Student: Which surface of leucine-responsive regulatory protein does this minibinder cover?

The target is: MKLDRYDLKILDILSHDGRITKSKLAEAINLSVSPCWERVRRLEKAGVIQGYGARLDPSRVVKRTPVWVQIELGTHHAASFARFEKAVADTPEVTECVAVGGGVDYLVKFEADSIDAYQRTIDAWLMSDLGIERYFTYIVTKTVKRTTPPLSLHDDAS

The starting binder is: SGPIVLYRFEYERVLDSLDDVRRFIRMVLRQIMARFAAVSFARVGYPKEWGPSSSGRMEDVYRPSVNVTFENDREAFEELARIVRAN

Computed backbone of the complex, before any changes:
């Protein structure tokens, strides 16, 4: 389906405030309530809005140790990347992994039960045939910002 | 918020076996977490390199690196440094 500026505004607002009232949402996008809500229902039915949920601070619910890891593989071809990426996919405490350049192959985010649990996972990866040559553990001391970027960072004139 | 005094610990050593590196890294990470409230930066590296081992042979050796910054806590810095250098 094709999204217009009103749809994008609705999605941006709802991605940050899913409990906004119908009237406040309509006011924010300069539509009356009925056409605003019709757009929301259409976006939900189309699957653009997949659902609503609370955003939690995990540190107030469970004790997790966040860690970032730089990974360098010794061999740089498709089979080597596939083996490592499968191990990442199979590791529940990994919440993010991106392939990068500049002398690093991957950046991996762990949310581990403890630093010892993290180290056990890394040790298991080293003992597997994954080809890890170097890695650097960065202890997360503070999360300064973690948000979903706005759906339109600029007014879309393009 | 007043001025912040930073204490930076930087350390490297050469170890000949993977088991020694793993024990060293595990110990270092535990010591960092024990002082976590004072730590503003911590990186612990596991780089492999080619070079002379303790026996003199040219082979893969391990040079773990430790980089930790403490804010306003000289005692935590000195204690970590003493433990890491001793082990």
């Amino acid at each position: 389906m094709k999204l217009d500026r009103y749809d994008l505004k609705i999605l941006d607002i709802l991605s940050h405030d899913g409990r906004i009232t119908k009237s406040k949402l309509a006011e924010a996008i300069n539509l009356s309530v009925s056409p605003c809500w019709e757009r929301v229902r259409r976006l939900e039915k189309a699957g653009v809005i997949q659902g609503y949920g609370a955003r939690l601070d995990p540190s107030r619910v469970v004790k997790r140790t966040p860690v970032w890891v730089q990974i360098e593989l010794g061999t740089h071809h498709a089979a080597s990347f596939a083996r490592f990426e499968k191990a990442v996919a199979d590791t529940p405490e990994v919440t993010e992994c991106v392939a990068v350049g500049g002398g690093v192959d991957y950046l991996v985010k762990f949310e581990a039960d403890s630093i010892d649990a993290y180290q056990r996972t890394i040790d298991a990866w080293l003992m597997s045939d994954l080809g890890i040559e170097r890695y650097f553990t960065y202890i997360v001391t503070k999360t300064v910002k973690r948000t979903t970027p706005p759906l339109s960072l600029h007014d879309d004139a393009s | 918020s007043g001025p912040i005094v930073l204490y930076r610990f930087e350390y490297e050593r050469v170890l000949d076996s993977l088991d020694d590196v793993r024990r060293f890294i595990r110990m270092v990470l535990r010591q960092i977490m024990a002082r976590f409230a004072a730590v503003s930066f911590a990186r612990v590296g596991y780089p492999k390199e080619w070079g002379p081992s303790s026996s003199g042979r040219m082979e893969d050796v391990y040079r773990p690196s430790v980089n930790v910054t403490f804010e306003n806590d000289r005692e935590a810095f000195e204690e970590l440094a003493r433990i890491v250098r001793a082990n």

Tutor: It covers a strand and a neighboring helix. The binder's second strand pairs with the target backbone at Y135, T137 and I139, while its first helix lies over the target's I115, D116 and D123. The structures and binding effects we discuss, however plausible, are computed rather than measured. Edited residues are always the binder's, their contact partners are the target's, and the parent sequence is the best design so far.

Student: In the helix, F36 rests against I139, V140 and T141. In the strand, A42 pairs with I139, and R43 touches F136 and Y138. Do F36L, A42E and R43M render the binder less effective?

Tutor: Yes, far less effective in the prediction, with no reliable placement. Putting a charge beside nonpolar I139 may contribute, but the three effects can't be separated.

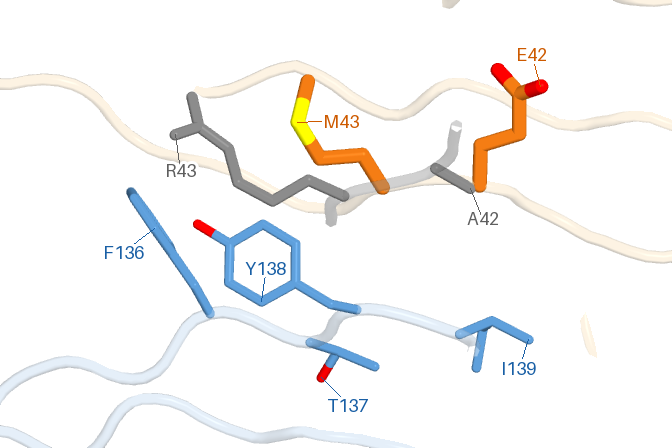
R43M and A42E near target F136, Y138 and I139, with old side chains gray, new ones orange and target residues blue. Dashes in these pictures mark polar contacts in a single prediction; some don't hold up in repeat predictions, and the text doesn't count them.

Student: Further along the strand, Y46 touches L126 and pairs with Y135. With Y46S, plus A42R opposite I139, would the complex be more or less stable?

Tutor: Much less stable, as modelled, and no clear binding position emerges. Serine probably gives up the ring's packing, and arginine may crowd I139.

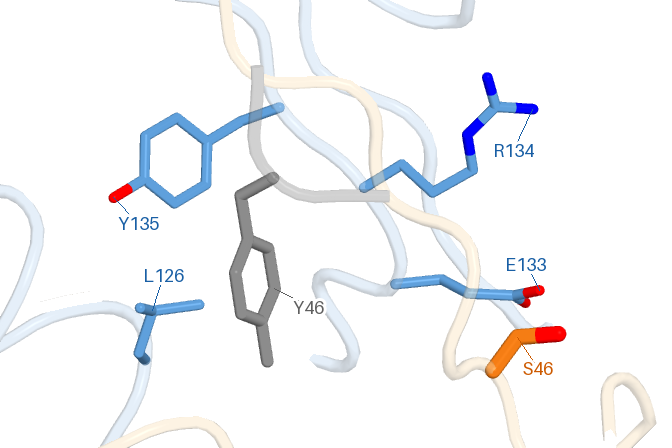
Y46S, overlaid on the parent's pose, near target L126 and Y135.

Student: Helix residues R22 and R26 both form salt bridges with D123. Should R22Q with R26L be avoided?

Tutor: No, the pair boosts predicted binding, and this mutant becomes the parent sequence. Q22 still touches D123, while L26 lies against D116 and Q119. The new packing plausibly outweighs two salt bridges, which often add little when exposed to water.

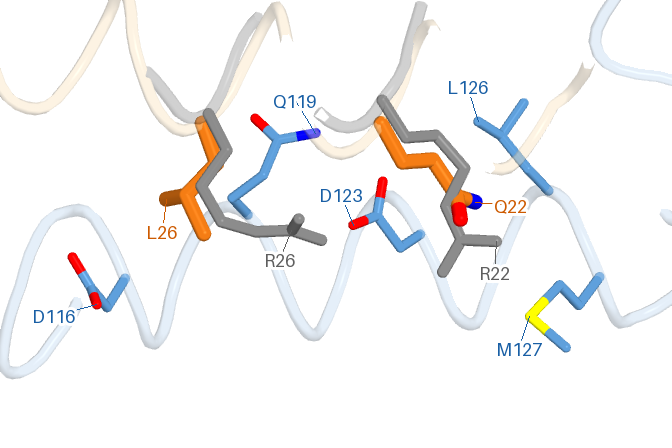
R22Q and R26L near target D116, Q119 and D123.

Student: Q22 now meets D123, and F36 covers I139 through T141. Is the mutant with Q22E and F36Y the better binder?

Tutor: No, it is predicted to be worse. Y36 keeps those contacts and adds a hydrogen bond to the V140 backbone, but E22 puts a negative charge beside D123. Repulsion may outweigh the added bond.

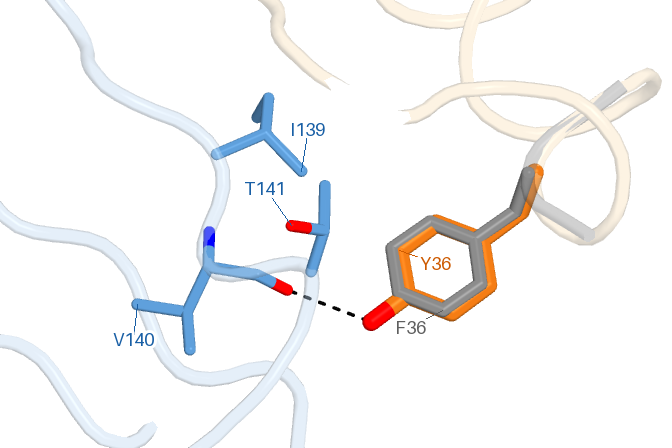
F36Y near target I139, V140 and T141.

Student: Helix residue L29 sits against I115 and Q119, and A42 against I139. Would L29D with A42L strengthen the grip?

Tutor: No, the modelled grip weakens sharply, leaving no convincing arrangement. Burying aspartate against I115 is probably costly, and leucine may be too bulky at 42.

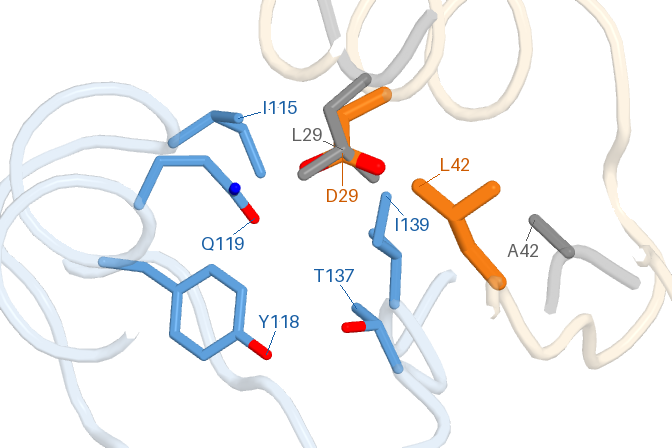
L29D and A42L near target I115, Q119 and I139.

Student: V44, Y46 and K48 make backbone hydrogen bonds with T137, Y135 and E133, respectively. Do V44S, Y46W and K48P make the binder less effective?

Tutor: Yes, it is predicted to be much less effective, and its placement is uncertain. Proline lacks an amide hydrogen and serine favors strands less than valine, so the pairing may suffer.

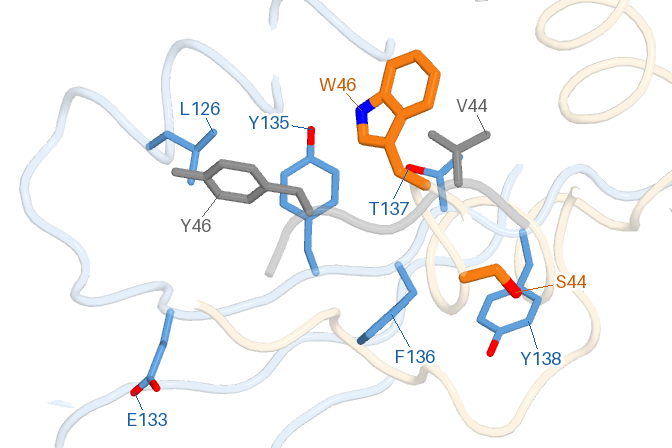
Y46W and V44S, overlaid on the parent's pose, near target L126, Y135 and T137.

Student: L26 touches D116 and Q119, and L29 touches I115 and Q119. Would L26I with L29I leave the complex more or less stable?

Tutor: Far less stable, by prediction. I26 keeps only Q119, I29 trades Q119 for I139, and the binder's F36 loses V140. Branching closer to the backbone may shift how the helix sits.

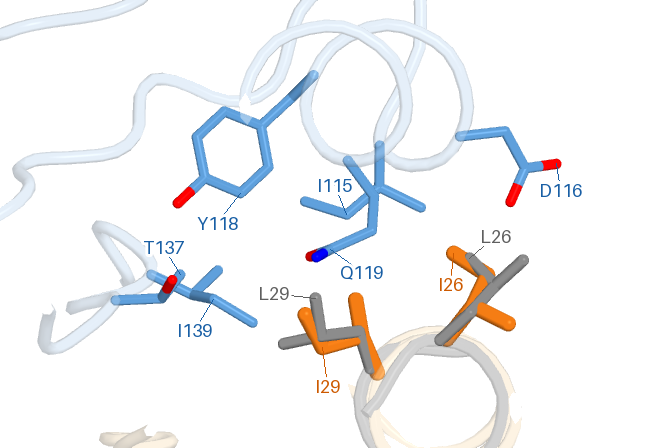
L29I and L26I near target I115, D116, Q119 and I139.

Student: I25 only grazes Q119 and Y135, next to L26 on D116 and Q119. Should I25P with L26R be avoided?

Tutor: Yes, computed binding drops steeply, with no dependable pose. Proline likely disrupts the helix, and restoring arginine presumably sacrifices the leucine's packing.

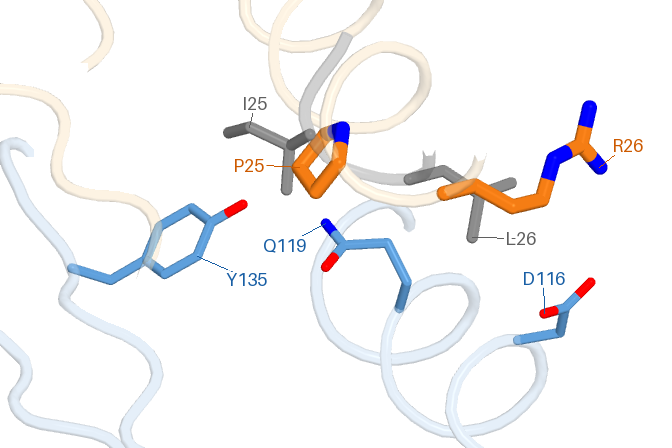
L26R and I25P, overlaid on the parent's pose, near target D116, Q119 and Y135.

Student: Q22 meets D123, helix residue M33 covers I115 and I139, and loop residue V39 brushes T141. Do Q22E, M33R and V39S give a better binder?

Tutor: No, a far worse one is predicted, without a settled position. Arginine would bring charge into a nonpolar patch, and glutamate may again repel D123.

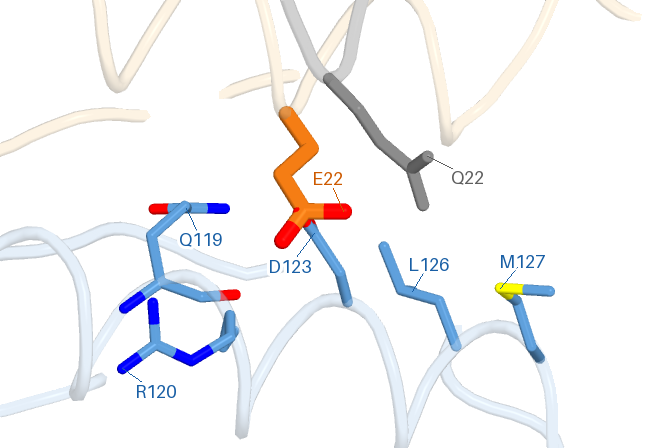
Q22E, overlaid on the parent's pose, near target D123.

Student: F36 covers I139 through T141, while in the strand G45 skims Y135 and F136, and P47 touches R134. Would F36L, G45A and P47A tighten the grip?

Tutor: No, the expected grip is much weaker, and the contacts are unresolved. Losing the aromatic ring could matter, though no edit is tested alone.

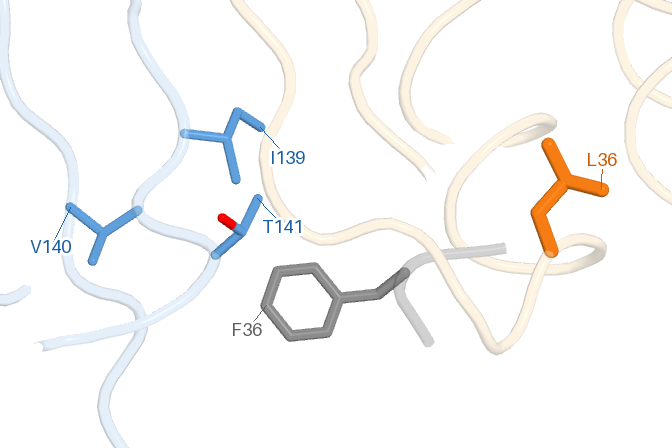
F36L, overlaid on the parent's pose, near target I139, V140 and T141.

Student: I25 lightly touches Q119 and Y135, helix residue R30 forms a salt bridge with D116, and V44 pairs with T137. Is the binder less effective with I25V, R30K and V44T?

Tutor: Yes, far less in the prediction, which finds no trustworthy fit. These edits are conservative, and the old contacts don't explain so large a loss.

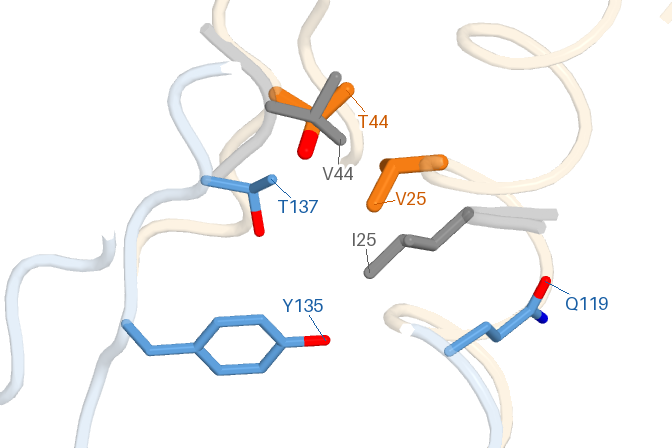
V44T and I25V near target Q119, Y135 and T137.

Student: What about I25L with L26I, where the old pair borders Q119, Y135 and D116? Is that complex more or less stable?

Tutor: Much less stable, as computed, with no well-defined interface. L26I appears in an earlier losing mutant too, suggesting that shape matters at 26, but both times it has company.

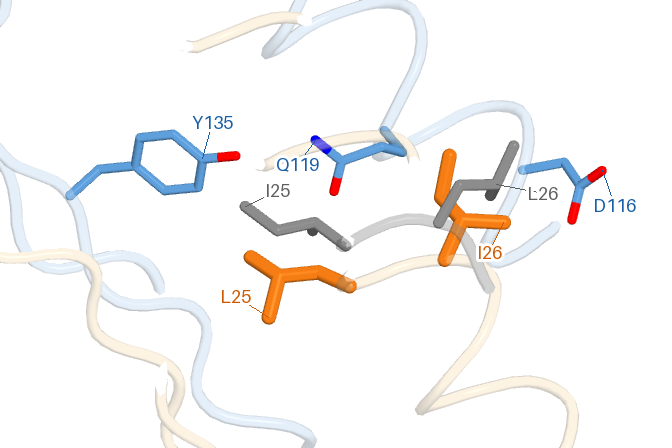
L26I and I25L, overlaid on the parent's pose, near target D116, Q119 and Y135.

Student: Helix residue L18 just reaches L126 and M127, strand residue S40 has a backbone hydrogen bond with T141, and A42 pairs with I139. Should L18V, S40A and A42P be avoided?

Tutor: Together, yes. Predicted binding falls heavily, and the binder can't be placed reliably. Proline at 42 cannot donate a backbone hydrogen bond, which probably breaks the pairing.

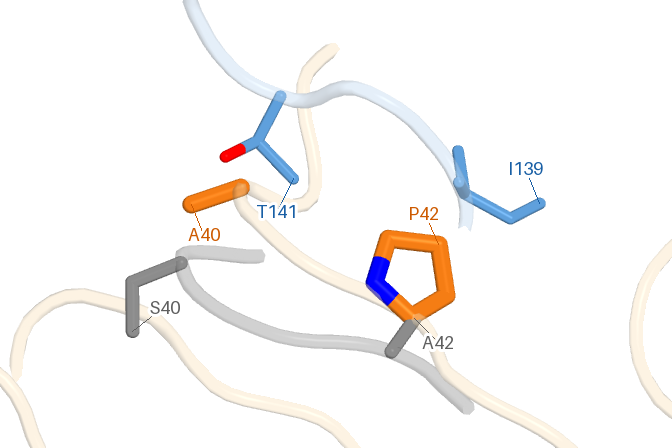
A42P and S40A, overlaid on the parent's pose, near target I139 and T141.

Student: I25 skirts Q119 and Y135, S40 bonds to T141, and R43 lies across F136 and Y138. Is the mutant with I25Y, S40T and R43M better?

Tutor: No, it is predicted to be far worse, with its position in doubt. Tyrosine may not fit at 25, and methionine may suit those aromatic rings less than arginine's flat, charged tip does.

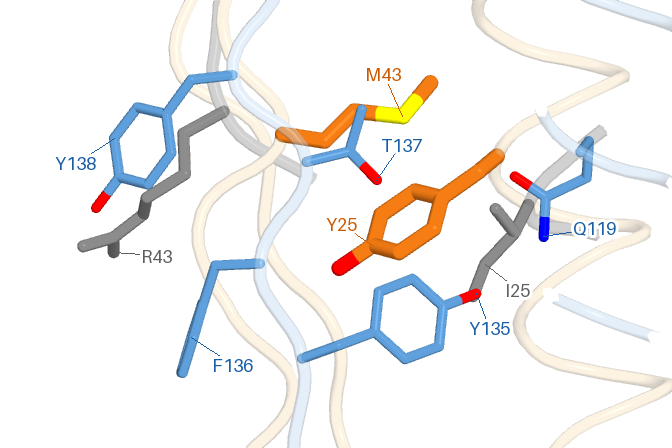
R43M and I25Y, overlaid on the parent's pose, near target Q119, Y135, F136 and Y138.

Student: R30 bridges to D116, F36 covers I139 through T141, and R43 meets F136 and Y138. Would R30H, F36E and R43H strengthen the hold?

Tutor: No, the modelled hold weakens greatly, and no credible pose remains. Histidine is shorter and mostly neutral, so it probably replaces neither arginine well, and glutamate seems ill suited to the nonpolar patch.

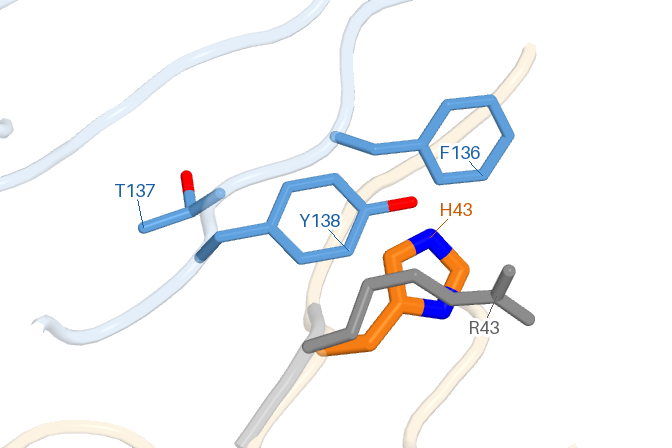
R43H near target F136, T137 and Y138.

Student: P47 touches R134, K48 pairs with E133, and P64, in the third strand, has no lasting target contact. With P47A, K48R and P64I, would the complex be more or less stable?

Tutor: More stable, by prediction, so this becomes the parent sequence. A47 still touches R134, and R48 keeps the backbone bond while also resting against acidic E133. That contact may help, and replacing two prolines may steady the binder's strands. P47A also belongs to a losing mutant, so it can't be credited by itself.

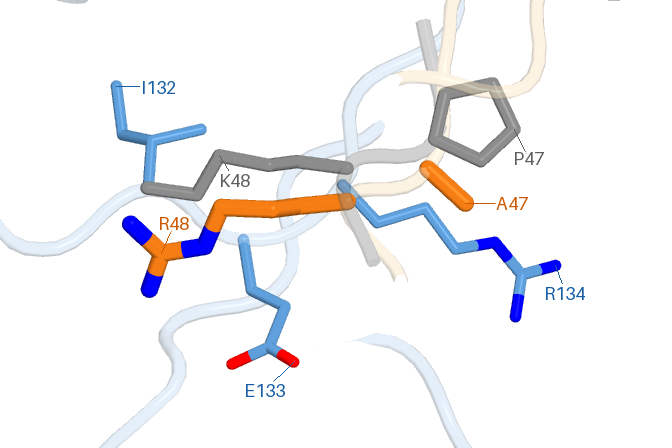
K48R and P47A near target E133 and R134.

Student: Along the strand, S40 bonds to T141, F41 rests on Y138, and A42 pairs with I139. Do S40K, F41Y and A42L render the binder less effective?

Tutor: Yes, far less effective, as modelled. K40 and Y41 hardly reach their partners, and L42 touches I139 without the backbone bond. The binder's R43 gains a hydrogen bond to Y138, but its L29 loses Q119 and its F36 loses V140. The larger side chains may pry this end of the strand away.

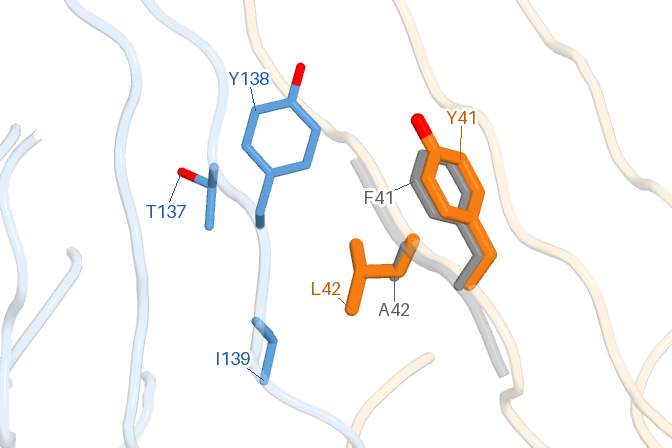
A42L and F41Y near target T137, Y138 and I139.

Student: Which design comes out best overall?

Tutor: The predictions favor the one carrying R22Q, R26L, P47A, K48R and P64I: SGPIVLYRFEYERVLDSLDDVQRFILMVLRQIMARFAAVSFARVGYAREWGPSSSGRMEDVYRISVNVTFENDREAFEELARIVRAN

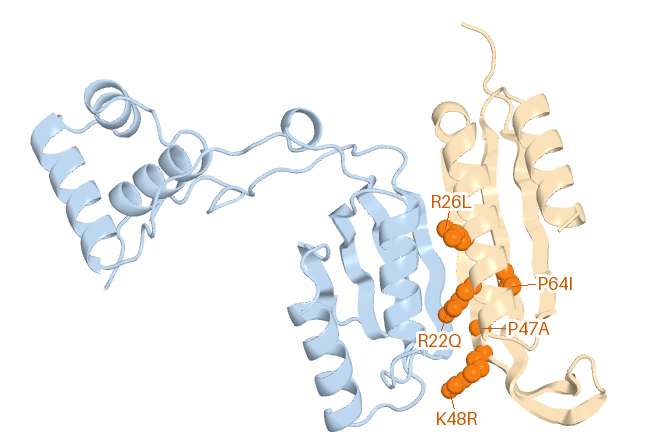
The final complex, with the target pale blue, the binder pale orange and side chains that differ from the start as orange spheres.

Student: So what does this target want from a binder?

Tutor: The predictions favor a strand whose positions 42, 44, 46 and 48 pair with the target's I139, T137, Y135 and E133. It does best with small alanine at 42, valine at 44, aromatic rings at 41 and 46, and arginines at 43 and 48. On the binder's helix, they favor neutral glutamine at 22, leucines at 26 and 29, arginine at 30 for the target's D116, and nonpolar M33 and F36 over the target's I115, I139 and V140.

Since the edits come in groups, each preference is an inference. The predictions argue against negative charge at 22, isoleucine at 26, charge at 29, 33 or 36, bulk at 42, and new prolines in the helix or the pairing strand.